The target is an ABM domain-containing protein from Rhodobacterales: MTEAVIIELQPLPGQYTRLAVLVKQMVEQVREYPGCLQADTLLAPDRNEIAIFQRWETAEAFSDYLIWRSKQEDFAQLHTLLAAEPGFKSFALGTGA

The starting antibody Fv, numbered sequentially along each chain: VH: QVQLQESGPGLVKPSETLSLTCTVSGFYFFPYDYHWVRQAPGKGLEWLGVIDSHLDTDYNTPFTSRLTISVDTSKNQFSLKLSSVTAADTAVYYCARSFMPLMFHWGQGTLVTVSS VL: EIVLTQSPDFQSVTPKEKVTITCRASQSVGSLLHWYQQKPDQSPKLLIKHASILSSGIPSRFSGSGSGTDFTLTINSLEAEDAATYYCQQRYSYPFTFGQGTKLEIK

Folding the sequences together gives this model.
Amino acid sequence: MTEAVIIELQPLPGQYTRLAVLVKQMVEQVREYPGCLQADTLLAPDRNEIAIFQRWETAEAFSDYLIWRSKQEDFAQLHTLLAAEPGFKSFALGTGA
Amino acid sequence: QVQLQESGPGLVKPSETLSLTCTVSGFYFFPYDYHWVRQAPGKGLEWLGVIDSHLDTDYNTPFTSRLTISVDTSKNQFSLKLSSVTAADTAVYYCARSFMPLMFHWGQGTLVTVSS
Amino acid sequence: EIVLTQSPDFQSVTPKEKVTITCRASQSVGSLLHWYQQKPDQSPKLLIKHASILSSGIPSRFSGSGSGTDFTLTINSLEAEDAATYYCQQRYSYPFTFGQGTKLEIK
Repeated sequence: MTEAVIIELQPLPGQYTRLAVLVKQMVEQVREYPGCLQADTLLAPDRNEIAIFQRWETAEAFSDYLIWRSKQEDFAQLHTLLAAEPGFKSFALGTGA
Repeated sequence: QVQLQESGPGLVKPSETLSLTCTVSGFYFFPYDYHWVRQAPGKGLEWLGVIDSHLDTDYNTPFTSRLTISVDTSKNQFSLKLSSVTAADTAVYYCARSFMPLMFHWGQGTLVTVSS
Repeated sequence: EIVLTQSPDFQSVTPKEKVTITCRASQSVGSLLHWYQQKPDQSPKLLIKHASILSSGIPSRFSGSGSGTDFTLTINSLEAEDAATYYCQQRYSYPFTFGQGTKLEIK
């Protein structure tokens, strides 16, 4: 079953641009990960928020990616840029929308 | 919205093993770190240890010989075992989740009494 | 291990007054110091994260300041519901540690 995920990130004050650069690099990597169908960075500087939209072949593929992501050095840098833990929201895709 | 719920026996005999399980509701078990914290009646908060997203553990020094934290990812659960308990181990036990060193999301807490 | 020392241990205060609680770390923790409120029979509730950032849903009468070793939690106009025990926590390095707590009561 296809899984859609929104990952919400709240930068620390003054860290929006640095977080955006890191997220862009991570999104480029996740696009190549087995089972990833789509990954896009969503920018909302007026709200001091960055989000990532991702589509996956299965929820298991996304879980495997998260395990892999948690082992990467760039992931370890995230906490220096975040004011809060990432928000994860899962969705079913709306047909024809 | 993550919720954590502790479960396990409320009464444990001295010298036995205290065993608790924390069930984590939410979409993804990874990439978080999972902690145990306790609070003896009328006392402050005491961090016991963590199992991180790489399944490595780190225990507070007084507990390194008695404490085991483990995880069952298929059930979205992590567990605490504290061996050779005494009355001094009577406390409310909290499980918690964090993203790396960022803030904790806390369980409701469960009282464990060590008594004959 | 990083020891956090809070002051005072206990304070009885009148509503509407300003309350200041301090937390001193035995070594620098940068800004990785957090403040919690705990009411009887409840789990701790996050008030202030990263020394000075107000957690979502927390009234603006709460504020935090400091970095390094010296940190302050301030309640500008105390309300009756603020009677609780307050803890600082460092998450700079393991073992994560808490201050001993500061109990506030309403006169």

Every structure and binding outcome here comes from computation rather than experiment.

Problem: Light Lys49, in the framework, hydrogen-bonds to the backbone of target Ala83. Does p.Lys49Trp make the antibody stickier in the model?

Solution: No, it is predicted to be about equally sticky. Tryptophan rests against Ala83, and the heavy Phe99 backbone gains a hydrogen bond to target Glu85, perhaps offsetting the lost bond. The starting design remains the template, the best so far.

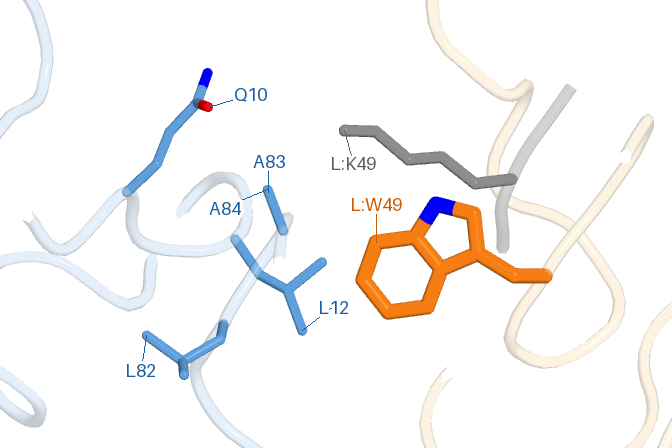
Light p.Lys49Trp near target Leu82, Ala83 and Ala84, with the old side chain gray, the new one orange and target residues blue. In every panel, a dashed line is a polar contact in that particular model; the discussion ignores those that don't recur across predictions.

Problem: Heavy Pro31, in CDR-H1, touches target Phe75. Is predicted binding stronger or weaker with p.Pro31Ile?

Solution: Stronger, and this candidate becomes the template. Isoleucine meets target Leu66 and Phe88, and heavy Phe30 also reaches Leu66. Heavy Tyr28 switches its hydrogen bond from target Glu3 to Ser90, while heavy Tyr32 and His54 lose target Phe88 and Lys71, respectively. Better hydrophobic burial probably outweighs those losses.

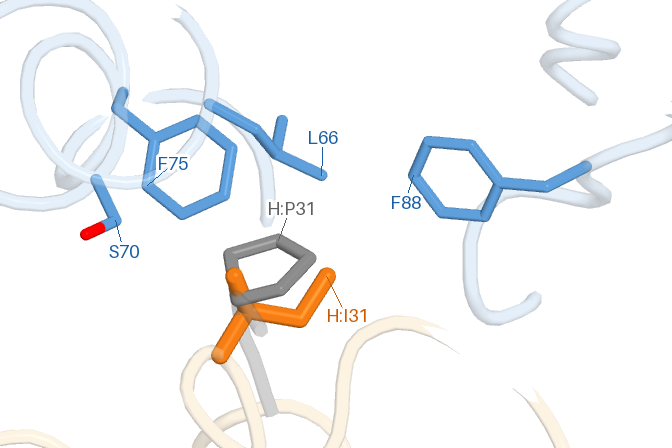
Heavy p.Pro31Ile with target Leu66, Phe75 and Phe88.

Problem: Heavy Phe30, in CDR-H1, lies against target Leu66 and Ile67. Would p.Phe30Asp hurt the modelled grip?

Solution: Yes, predicted binding weakens greatly. The candidate cannot be placed reliably, but a charged carboxylate is probably a poor cover for this greasy helical patch.

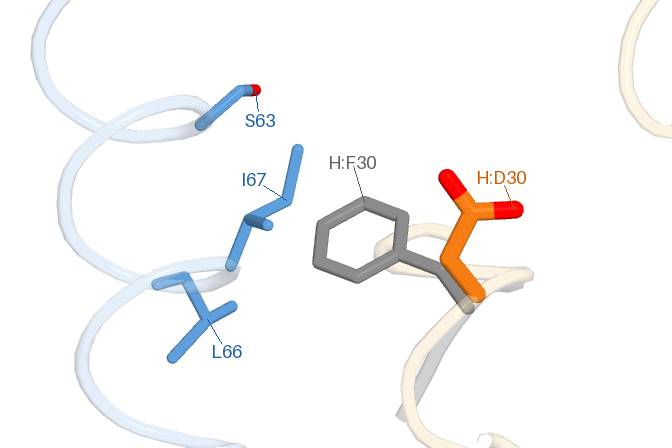
Heavy p.Phe30Asp laid onto the template's pose, beside target Leu66 and Ile67.

Problem: Heavy Ser53, in CDR-H2, has no lasting target contact. What is the computed outcome of p.Ser53Tyr?

Solution: A large improvement, which the template takes on. Tyrosine reaches target Ser70 and Phe75, and heavy Ile31 now touches Phe75 too. The ring likely fills space that serine leaves empty.

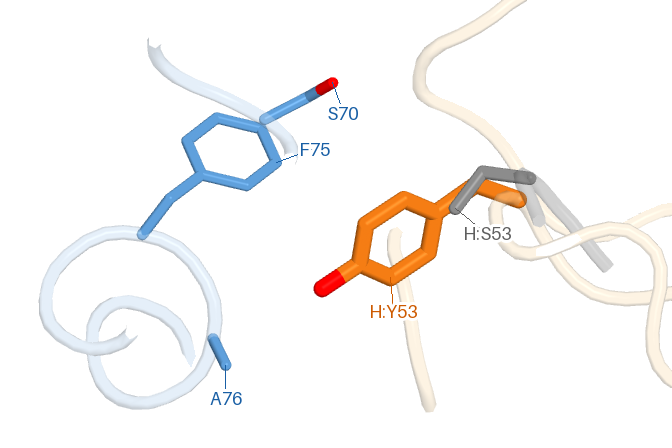
Heavy p.Ser53Tyr with target Ser70, Phe75 and Ala76.

Problem: Heavy Tyr28, in CDR-H1, nestles among target Phe62, Leu66 and Phe88 and hydrogen-bonds to Ser90. Could you assess whether p.Tyr28Asn makes a better or a worse binder?

Solution: A far worse one is predicted, with no dependable binding arrangement. Asparagine can form hydrogen bonds but presumably cannot replace the ring in this hydrophobic cluster.

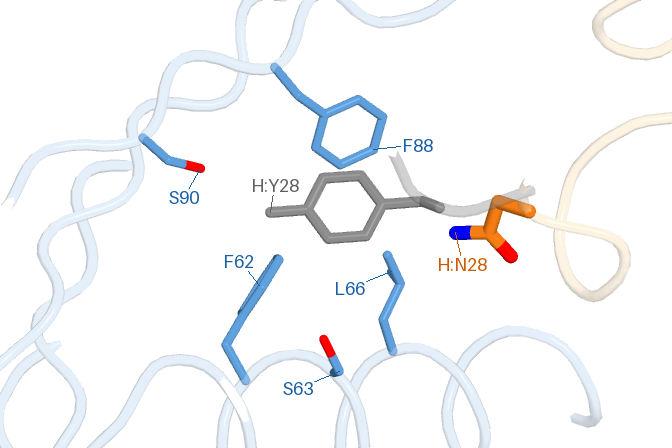
Heavy p.Tyr28Asn laid onto the template's pose, beside target Phe62, Leu66, Phe88 and Ser90.

Problem: Heavy Arg97, in CDR-H3, forms a salt bridge with target Glu85. Does p.Arg97Leu make the antibody stickier?

Solution: No, it is expected to be much less sticky, and its position on the target is uncertain. Leucine has no charge to pair with Glu85, which likely explains the drop.

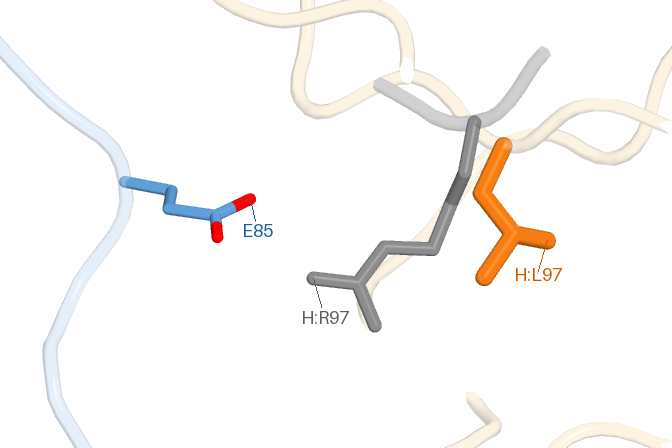
Heavy p.Arg97Leu with target Glu85.

Problem: Heavy Met103, in CDR-H3, contacts target Ala84. Which word fits predicted binding after p.Met103Gly: stronger or weaker?

Solution: Stronger, so the mutation joins the template. Glycine makes no stable contact, but neighbouring heavy Leu102 gains target Ala83 and Glu85. Heavy His105 keeps only its hydrogen bond to target Glu85, and light His50 leaves target Ala83. Less bulk or more backbone freedom may let the loop settle better.

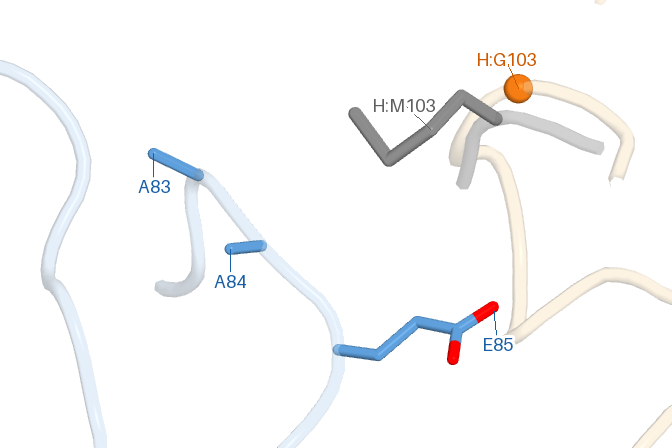
Heavy p.Met103Gly with target Ala83, Ala84 and Glu85.

Problem: Light Lys49 still hydrogen-bonds to the backbone of target Ala83. Would p.Lys49Phe hurt the antibody's grip?

Solution: Yes, it weakens predicted binding. Phenylalanine touches Ala83 but cannot donate the bond. Unlike tryptophan on the earlier template, it brings no new bond elsewhere, which may account for the difference.

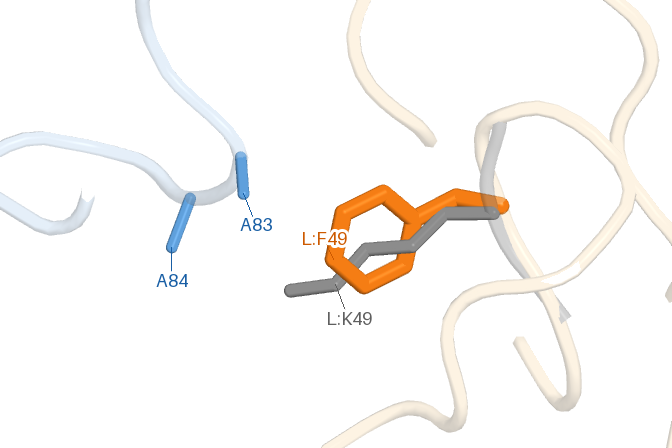
Light p.Lys49Phe with target Ala83 and Ala84.

Problem: Heavy Met100, in CDR-H3, lies along target Phe75, Ala76, Leu78 and His79. What is the binding outcome of p.Met100Leu?

Solution: A large predicted reduction. Leucine retains only His79. Although it too is hydrophobic, its shorter, branched side chain apparently cannot follow the helix as flexible methionine does.

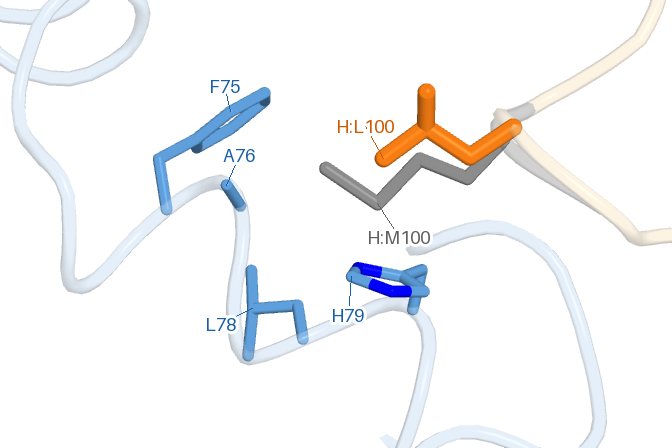
Heavy p.Met100Leu with target Phe75, Ala76, Leu78 and His79.

Problem: Heavy Tyr53 leans on target Ser70 and Phe75. Could you judge whether p.Tyr53Ile gives a better or a worse binder?

Solution: A worse binder, by prediction. Isoleucine only grazes both residues, probably lacking the ring's reach and flat face. A new contact between heavy Phe99 and target Leu82 does not compensate.

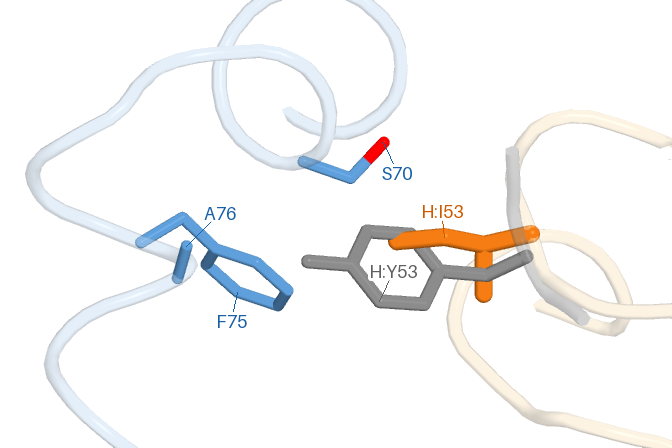
Heavy p.Tyr53Ile with target Ser70, Phe75 and Ala76.

Problem: Light Ile53, in CDR-L2, brushes target Leu12, Pro13 and Ala83. Is the antibody stickier with p.Ile53Tyr?

Solution: No, it is modelled as less sticky. Tyrosine settles against target Pro13, but light Lys49 loses its bond to the target's Ala83 backbone. The larger ring may disturb that neighbouring interaction.

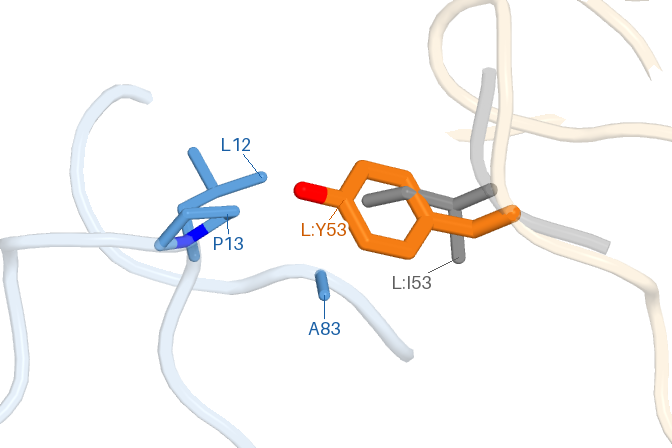
Light p.Ile53Tyr with target Leu12, Pro13 and Ala83.

Problem: The mutation p.Tyr53Val replaces the heavy-chain ring that covers target Ser70 and Phe75. Is computed binding stronger or weaker?

Solution: Much weaker. Valine skims Ser70 and misses Phe75, so it is probably too short. Contacts gained elsewhere do not rescue it: heavy His54 with target Lys71, heavy Phe99 with target Leu82, and light Lys49 with target Ala83.

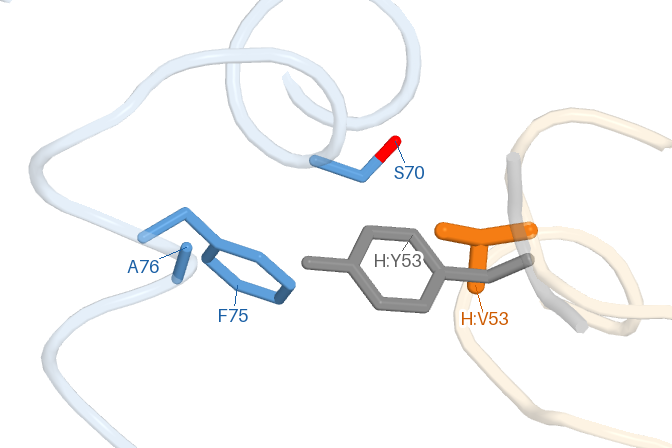
Heavy p.Tyr53Val with target Ser70, Phe75 and Ala76.

Problem: Heavy Ser98, in CDR-H3, has only glancing contact with target Glu85. Would p.Ser98Val loosen the grip?

Solution: Yes, predicted binding falls sharply. Valine is just as marginal against Glu85, but heavy His105 loses its bond to that residue and heavy Met100 leaves target Phe75. Heavy Tyr53 and the Met100 backbone pick up target His79, while heavy Phe99 gains target Leu82. The branched side chain seems to push the loop into a less favorable shape.

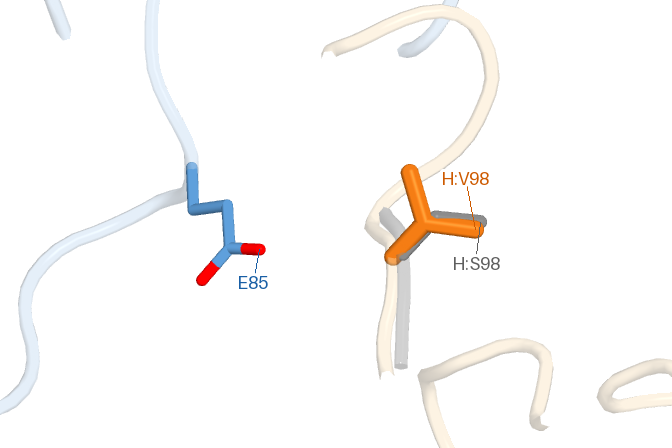
Heavy p.Ser98Val with target Glu85.

Problem: Heavy Phe99, in CDR-H3, sits among target Phe75, Leu78, Glu85 and Pro86. What does p.Phe99Lys do to binding?

Solution: A large reduction is predicted, and no trustworthy pose emerges. Even with Glu85 nearby, putting a charge in this largely nonpolar site is probably costly, as is losing the ring.

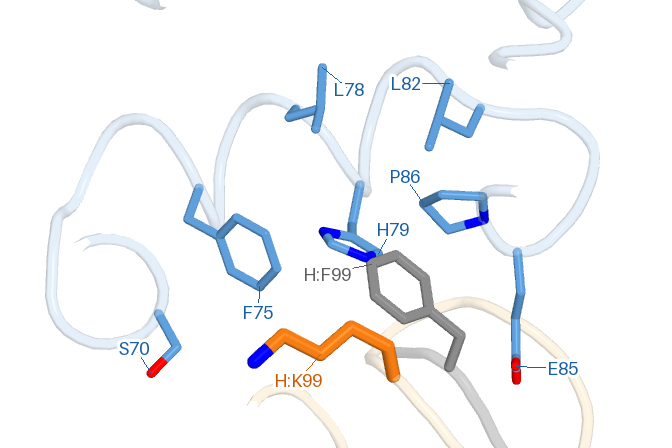
Heavy p.Phe99Lys with target Phe75, Leu78, Glu85 and Pro86.

Problem: In the template, heavy Tyr53 rests on target Ser70 and Phe75. Could you say whether p.Tyr53Arg yields a better or a worse binder?

Solution: A far worse binder in the model. Arginine touches Phe75 and hydrogen-bonds to the Ser70 backbone, and heavy Ile31 also gains target Ser70. These contacts do not explain the drop, though partly burying a charge might.

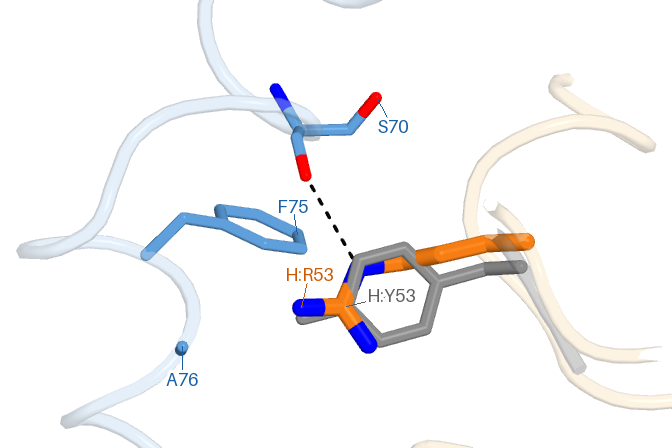
Heavy p.Tyr53Arg with target Ser70, Phe75 and Ala76.

The best candidate carries heavy p.Pro31Ile, p.Ser53Tyr and p.Met103Gly, has a confidently modelled interface, and is predicted to bind far better than the start: VH: QVQLQESGPGLVKPSETLSLTCTVSGFYFFIYDYHWVRQAPGKGLEWLGVIDYHLDTDYNTPFTSRLTISVDTSKNQFSLKLSSVTAADTAVYYCARSFMPLGFHWGQGTLVTVSS VL: EIVLTQSPDFQSVTPKEKVTITCRASQSVGSLLHWYQQKPDQSPKLLIKHASILSSGIPSRFSGSGSGTDFTLTINSLEAEDAATYYCQQRYSYPFTFGQGTKLEIK

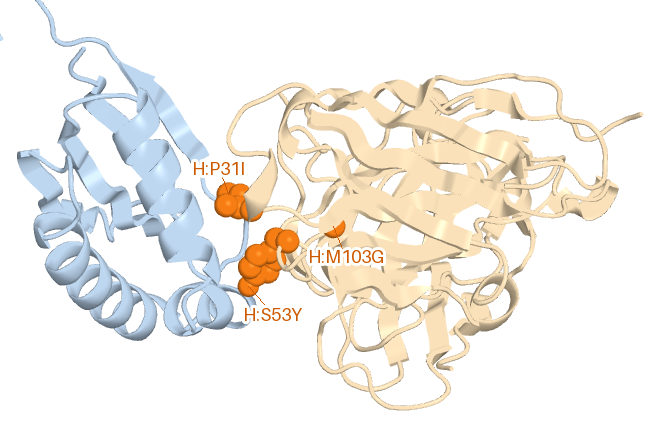
The final complex, with the target pale blue, the antibody pale orange and side chains that differ from the start as orange spheres.

The predictions favor well-fitted nonpolar cover for the target's helices and nearby Phe88. Heavy Tyr28, Phe30 and Ile31 supply rings and hydrophobic bulk around target Leu66. Around target Phe75, the preference is for aromatic heavy Tyr53 and Phe99 and long, flexible heavy Met100.

At the target's Ala83 to Glu85 loop, the predictions favor specific polar partners: positive heavy Arg97 and hydrogen-bonding heavy His105 for Glu85, and light Lys49 for the Ala83 backbone, although tryptophan is tolerated there in the starting design. Small residues suit heavy positions 98 and 103, probably by letting CDR-H3 sit well.

They disfavor charge at heavy 30, 53 or 99, shorter side chains at heavy 28, 53 or 100, removal of the salt bridge, and extra bulk at heavy 98 or light 53, even though those last positions scarcely meet the target.